Designing a minibinder against guanine deaminase

The surface covered by the binder lay on guanine deaminase from Hyphomicrobiales, and consisted mainly of a helix near the target's N-terminus and the strand beside it.

Target sequence: MASTPEDEAFMRLAIAEAAQGDWPFGAVIVGDKKVLEVGRNLARTTNDPTAHAEMVAIRRFVATRDAGELKGTTLYTSGESCPMCMGAILWCGISRVVFGASIDQLATKIEQIMLTDRTVAEAALFAKIAITGGVLAAEAMALFSK

Starting binder, 63 residues: MKLEELKPNSPEFVKAFKKLAEEDFDKAVRFVIKHLGTAEDQIKKAEVLAEVAEKKFERKAKQ

Folding the sequences together gives this model.
Amino acid sequence: MASTPEDEAFMRLAIAEAAQGDWPFGAVIVGDKKVLEVGRNLARTTNDPTAHAEMVAIRRFVATRDAGELKGTTLYTSGESCPMCMGAILWCGISRVVFGASIDQLATKIEQIMLTDRTVAEAALFAKIAITGGVLAAEAMALFSK
Amino acid sequence: MKLEELKPNSPEFVKAFKKLAEEDFDKAVRFVIKHLGTAEDQIKKAEVLAEVAEKKFERKAKQ
């Protein structure tokens, strides 16, 4: 699965957000090649176990922008989204998800719900979403070697 | 001098933006999100942010 230099640049930013998170997970929402919002895991900081990077980015986005603007965007996430976040991505109408480390890779370091983004997306009969994985996966996984 | 007053991607801007990112990463990210610019300008700023964060992480990992 080939990445573009653009995908790698935005994934590096997601990984940069991840490095600042309560857990090392970061996300970036991009539209028309522009960074529209970012998020990182804030579960401990906000006392909210659902405050995953993707959820934080989505909530920040809709706090100041119309939710319809999520259609056509790409969400970059340093780790393959869990079923909660992938469900949210699908409901939001986000058009493309790009992930770094897969759930198989993440599971070597941290507990995972073993449902892939593709499996969750295929169960959403209403949605069409493009999924690209493995972008800078080694760089994303390096955040767990501390 | 304020970042908004510098020419995007000029040497002066890049230096000032990198310094902001080193001092307050979240504020630098907010600047990128809020300021209009070409898609190329946005990608370049994202690359600078990633570089700064990587260096900070590497320093912490080596302690």

The start had no reliably modelled binding position. Each variant was compared with the parent, the best design up to that point. All structures, and every gain, loss or tie, were computed rather than measured.

1. Changing Glu47 to Arg and Ala61 to Ile, both in the binder's third helix, was disfavored by the calculation. Neither parent nor variant docked convincingly, so contacts could not explain the difference.

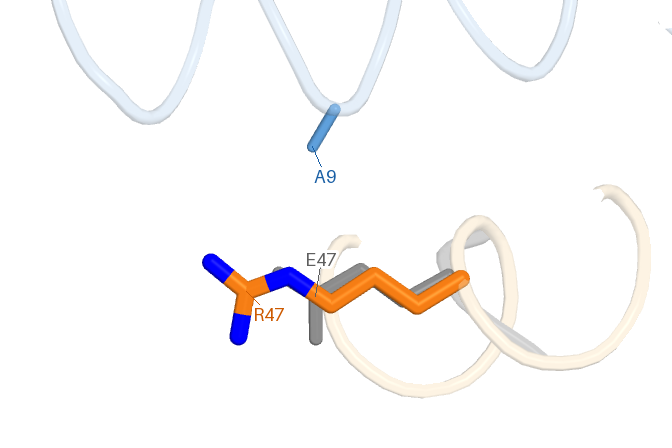
Glu47 to Arg near target Ala9, with the old side chain in gray, the new in orange and target residues in blue. Dashes in these pictures mark polar contacts in a single prediction; some don't hold up in repeat predictions, and the text doesn't count them.

2. Ala53 to Ser with Lys56 to Leu, also in the third helix, was predicted to improve binding. A defined interface appeared: Ser53 rested against target Ala16 and hydrogen-bonded to its backbone and to target Gln20, which Leu56 only grazed. A small hydroxyl side chain plausibly suited this close approach between helices, although the edits were not separated. This variant became the parent.

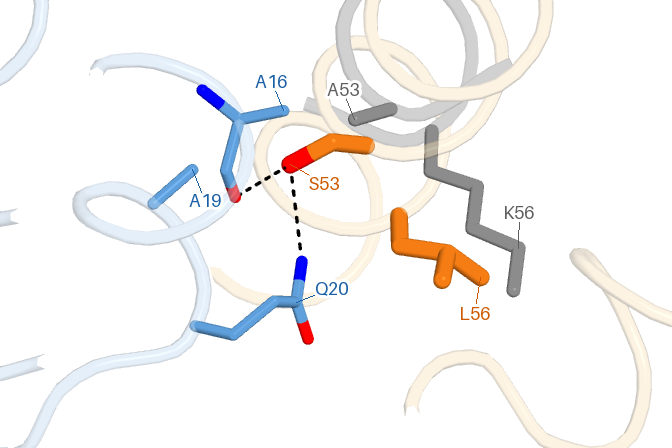
Ala53 to Ser and Lys56 to Leu beside target Ala16, Ala19 and Gln20.

3. The calculation strongly disfavored Ala46 to Glu with Ala50 to Ile. In the parent, Ala46 had brushed target Ala9 and Leu13, and Ala50 had lain against target Arg12. The variant no longer docked reliably, perhaps because of a charge beside nonpolar residues, a branched side chain in a tight space, or both.

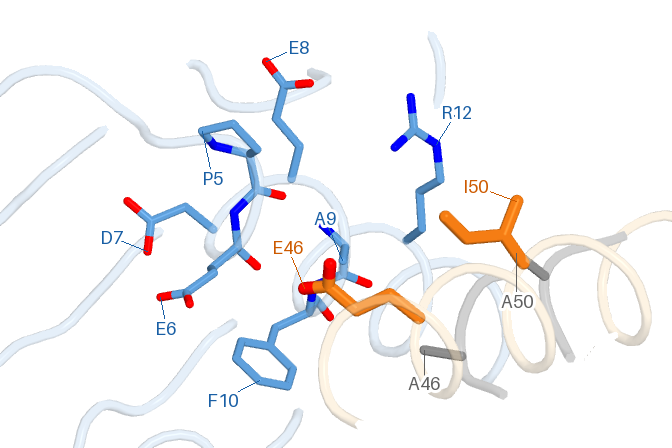
Ala46 to Glu and Ala50 to Ile, laid onto the parent's pose near target Ala9, Phe10 and Arg12.

4. Ile33 to Val with Phe57 to Leu was predicted to impair binding. Ile33, in the second helix, had covered target Val35, Glu37 and Val38 on the strand, while Phe57 had met target Ala19 and Leu143. Both edits removed nonpolar bulk, which may explain why the binder's placement became uncertain.

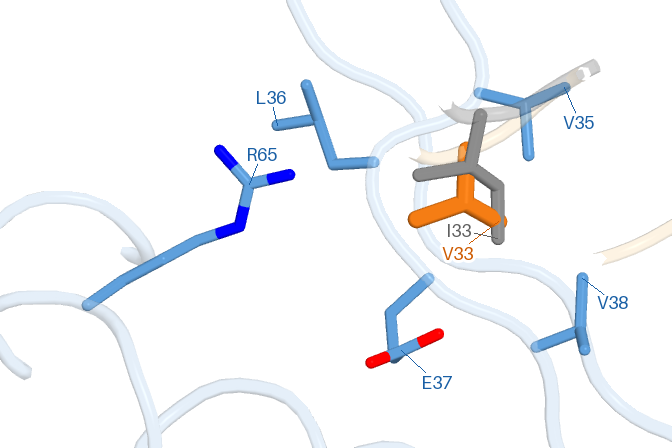
Ile33 to Val beside target Val35, Leu36, Glu37 and Val38.

5. Ala46 to Ile with Lys60 to Arg was strongly favored by the calculation. Where alanine had hardly reached the target, Ile46 fitted against target Phe10 and Leu13, apparently filling a hydrophobic patch. Binder Arg60 hydrogen-bonded to the backbone of target Ala19, whereas the lysine had held no lasting contact. Binder Gln42 also gained a hydrogen bond to the backbone of target Lys33. Both edits were carried forward.

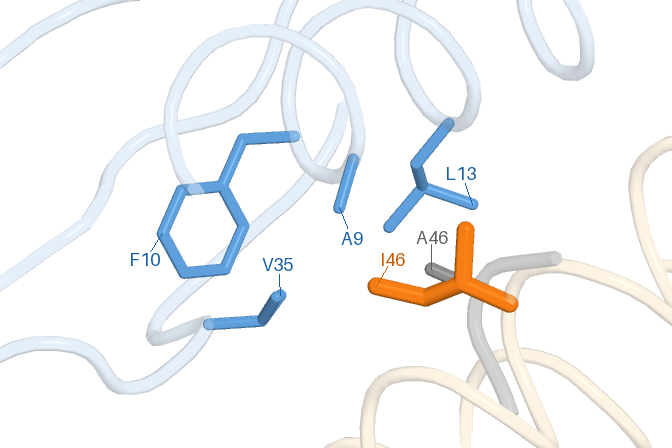
Ala46 to Ile among target Ala9, Phe10, Leu13 and Val35.

6. Arg30 to Met with Ser53 to Trp was predicted to impair binding severely. Arg30, in the second helix, had formed a salt bridge with target Glu37, despite lying near the like-charged target Arg60. Methionine could not make that bridge, and tryptophan was probably too large for the serine's place against target Ala16 and Gln20. No dependable docking remained.

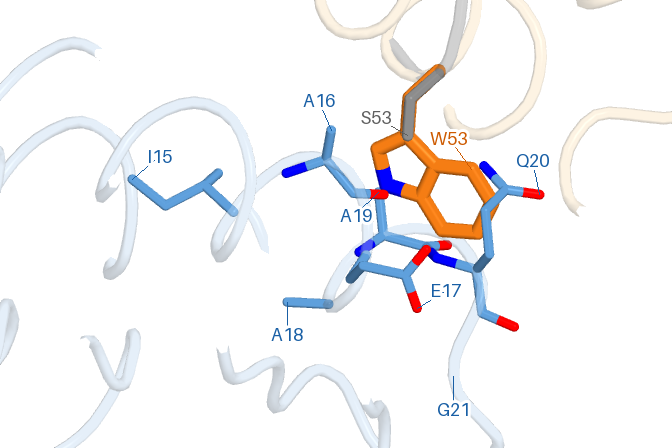
Ser53 to Trp, laid onto the parent's pose near target Ala16, Ala19 and Gln20.

7. Val29 to Phe with Ala50 to Leu was heavily disfavored. Val29, in the second helix, had touched target Val38, and Ala50 had touched target Arg12. Enlarging both left the binder without a well-defined position, suggesting that at least one site lacked room.

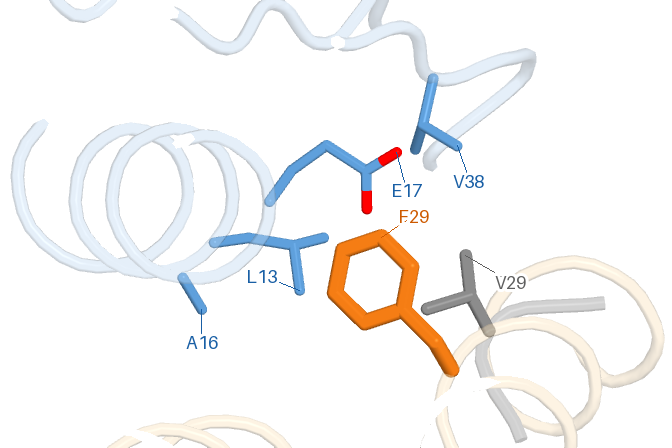
Val29 to Phe near target Leu13, Ala16, Glu17 and Val38.

8. The calculation favored Glu5 to Asp, in a loop, with Lys45 to Met, in the third helix. Neither position made sustained contact with the target before or after. Elsewhere, binder Ala39 and Ile43 gained contact with target Lys33 and Phe10 respectively, while binder Leu36 left target Lys34 and binder Gln42 lost its bond to target Lys33. The contacts offered no clear explanation, and any effect was presumably indirect. This variant became the parent.

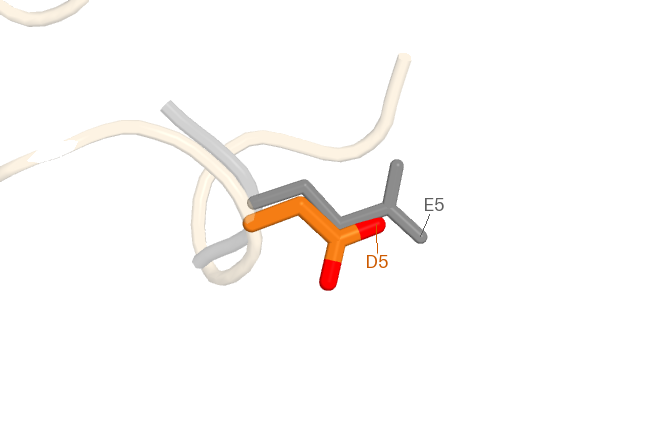
Glu5 to Asp, with no target residue close enough to be drawn.

9. Replacing both Arg30 and Arg60 of the binder with Tyr was predicted to impair binding. Tyr30 touched target Glu37 and hydrogen-bonded to it, but the salt bridge was gone. Tyr60 only skimmed target Gln20, the arginine's hydrogen-bond partner in this parent. A neutral hydroxyl may have been a poor substitute for a positive charge opposite the glutamate.

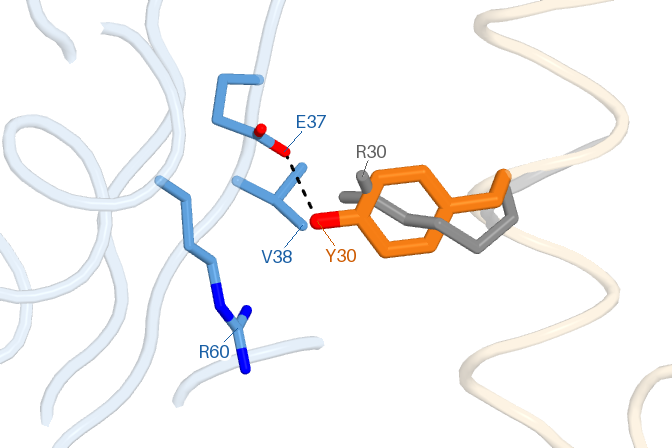
Arg30 to Tyr near target Glu37, Val38 and Arg60.

10. Leu49 to Phe with Ala50 to Lys was strongly disfavored by the calculation. The new side chains kept the same partners, target Leu13 and Arg12 respectively, and binder Ile46 gained contact with target Ala9 and Arg12. However, binder Ser53 lost its hydrogen bonds to the target Ala16 backbone and the Gln20 side chain. Added bulk may have shifted the helix, and the lysine also brought positive charge beside an arginine.

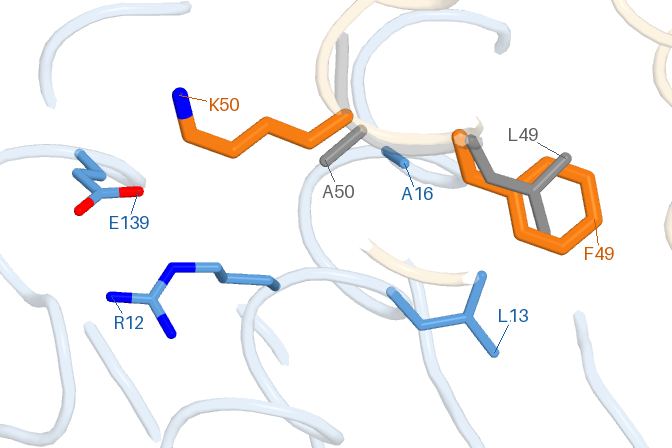
Leu49 to Phe and Ala50 to Lys near target Arg12, Leu13 and Ala16.

11. A large impairment of binding was predicted for Arg30 to Ile with Ile46 to Trp. Ile30 gave up the salt bridge to target Glu37 and found no replacement. Trp46 kept target Leu13 but exchanged Phe10 for Val35, and binder Ile33, Gln42 and Ile43 each lost a contact. Although binder Gly37 gained a backbone hydrogen bond to target Lys34, the large ring seemed to disturb its neighbors.

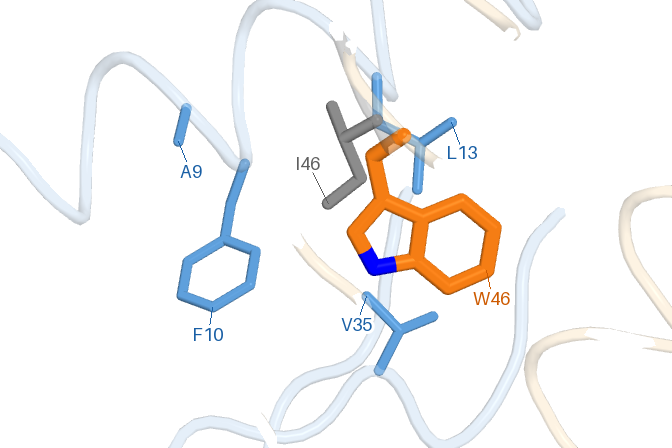
Ile46 to Trp among target Ala9, Phe10, Leu13 and Val35.

12. Ser53 to Ala with Leu56 to Val was disfavored. Alanine still lay against target Ala16 but made none of the serine's hydrogen bonds, and Val56 lost the leucine's faint touch on target Gln20. The missing hydroxyl seemed the likelier cost, implying that small size alone was not enough at position 53.

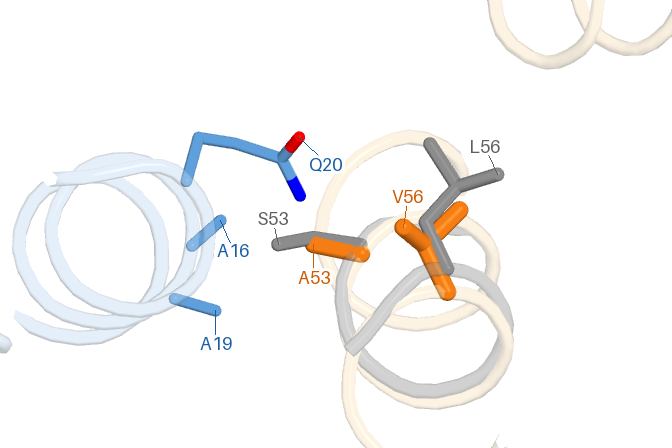
Ser53 to Ala and Leu56 to Val beside target Ala16, Ala19 and Gln20.

13. Phe25 to Trp with Ile46 to Glu was predicted to impair binding greatly. Trp25, in the second helix, preserved the contacts with target Ala16 and Gln20 and added a hydrogen bond to target Glu17. Glu46 still met target Phe10 and Leu13, and now Val35, while binder Ile43 lost target Ala9 and Phe10. Placing a carboxylate among nonpolar side chains was probably expensive, since it must shed water without finding a partner.

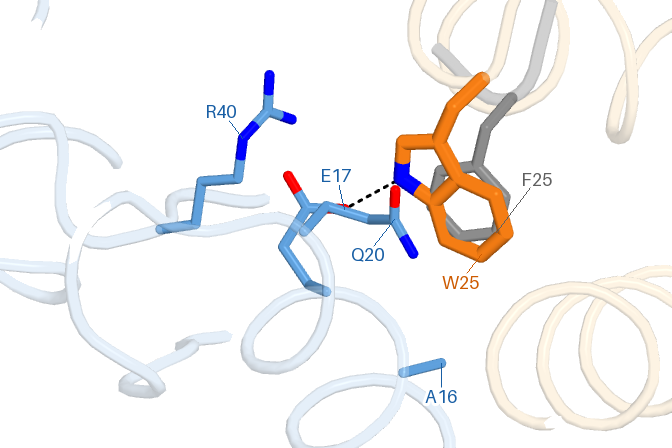
Phe25 to Trp near target Ala16, Glu17, Gln20 and Arg40.

14. Gly37 to Tyr with Arg60 to Asn left predicted binding essentially unchanged, and the parent was retained. Loop position 37 only brushed target Lys34 with either residue. Asn60 lost the hydrogen bond to target Gln20, which suggested that this bond mattered little, unless the tyrosine compensated.

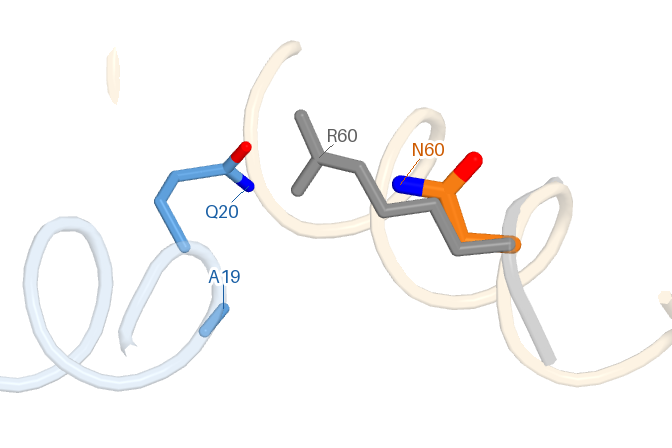
Binder Arg60 to Asn near target Ala19 and Gln20.

15. The calculation heavily disfavored changing both Leu49 and Ala50 to Met. Met49 stayed against target Leu13, and Met50 extended beyond target Arg12 to Ile15 and Ala16. The added contacts did not explain the decline, but even a flexible side chain may have crowded the space alanine had occupied.

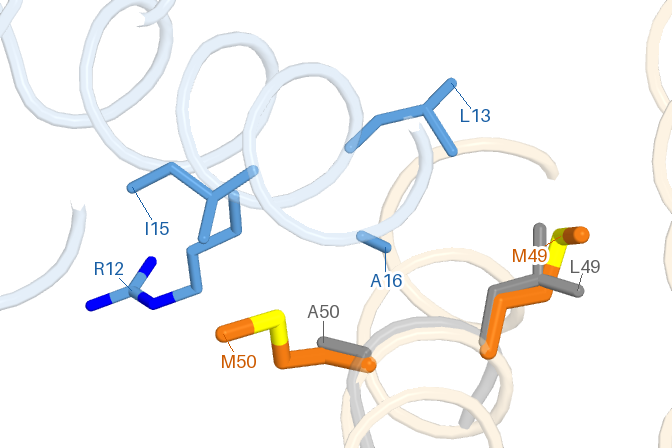
Leu49 to Met and Ala50 to Met near target Arg12, Leu13, Ile15 and Ala16.

16. Gln42 to Arg with Ala50 to Phe was predicted to impair binding. Gln42, in the third helix, had rested on target Lys34 and Val35 and hydrogen-bonded to the Val35 backbone; arginine merely grazed target Lys33 and Lys34, which shared its charge. Phe50 added target Ile15 to its Arg12 contact. Binder Val32 gained a contact, but binder Ile33, Ala39 and Ile43 each lost one. A looser hold on the strand and crowding at position 50 could both have contributed.

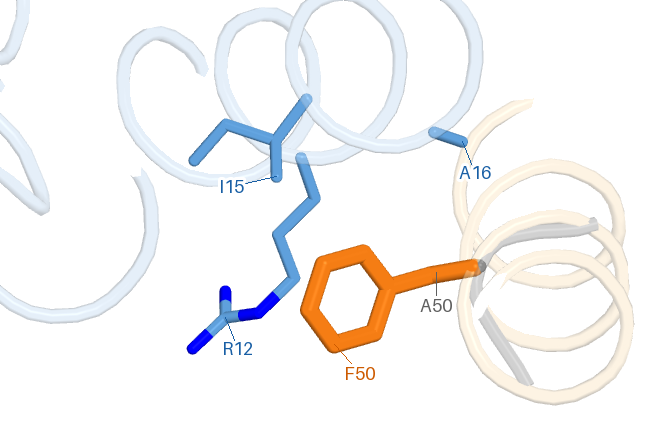
Ala50 to Phe near target Arg12, Ile15 and Ala16.

17. Ser53 to Gly with Phe57 to Tyr was disfavored by the calculation. Glycine lost the serine's hydrogen bonds and scarcely reached target Ala16 and Ala19. Tyr57 kept target Ala19 and Leu143, adding contact with target Lys146 and a hydrogen bond to the Leu143 backbone. These and small gains elsewhere apparently failed to offset the change to glycine, which also tends to destabilize helices.

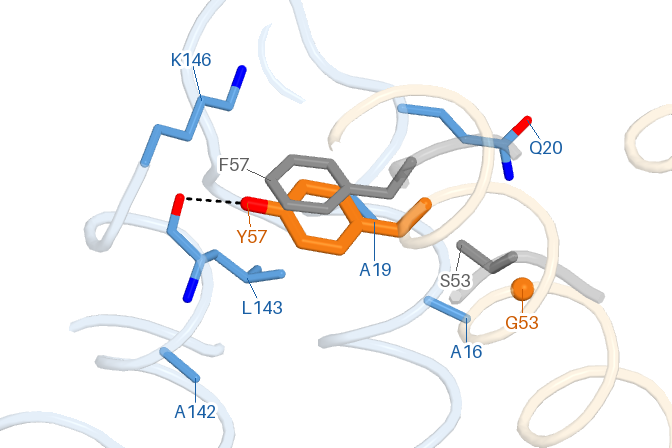
Ser53 to Gly and Phe57 to Tyr near target Ala16, Gln20, Leu143 and Lys146.

The best design overall was variant 8, which had a confidently modelled interface and was strongly favored over the start. It carried Glu5 to Asp, Lys45 to Met, Ala46 to Ile, Ala53 to Ser, Lys56 to Leu and Lys60 to Arg.

Final binder: MKLEDLKPNSPEFVKAFKKLAEEDFDKAVRFVIKHLGTAEDQIKMIEVLAEVSEKLFERRAKQ

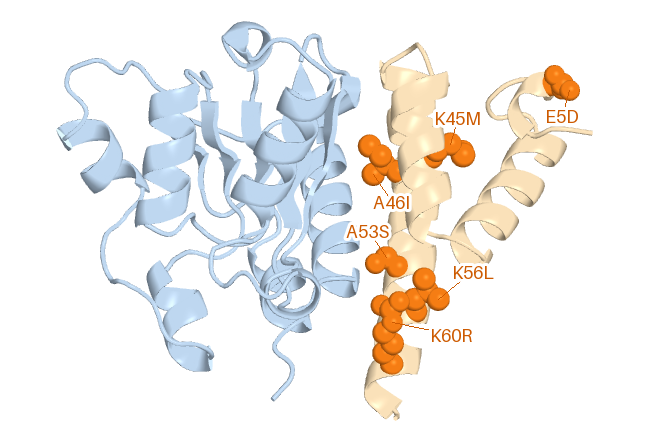
The final complex, with the target in pale blue, the binder in pale orange and side chains that differ from the start as orange spheres.

Because edits came in pairs, the preferences at single positions remained inferences. Along the target's helix, the predictions favored nonpolar binder residues of moderate size, with Ile46 against target Phe10 and Leu13, flanked by Ile43 and Leu49. They favored small residues where the helices came close: Ala50 against target Arg12, and Ser53 hydrogen-bonding to target Ala16 and Gln20. Aromatic binder Phe25 and Phe57 lay against target Ala16 and Ala19 respectively, with Phe57 also reaching target Leu143.

Along the strand, the favored design placed binder Val29 and Ile33 against the target's valines, Gln42 at the target Val35 backbone, and a positive Arg30 opposite target Glu37. Binder Asp26 and Glu47 formed further salt bridges with target Arg40 and Arg12, though their value was not tested in a docked parent. Binder positions 37 and 60 appeared more tolerant.

The predictions argued against enlarging Ala50, putting glutamate or tryptophan at position 46, replacing Ser53 and removing the charge of Arg30. Extra contacts alone did not make a design more favorable.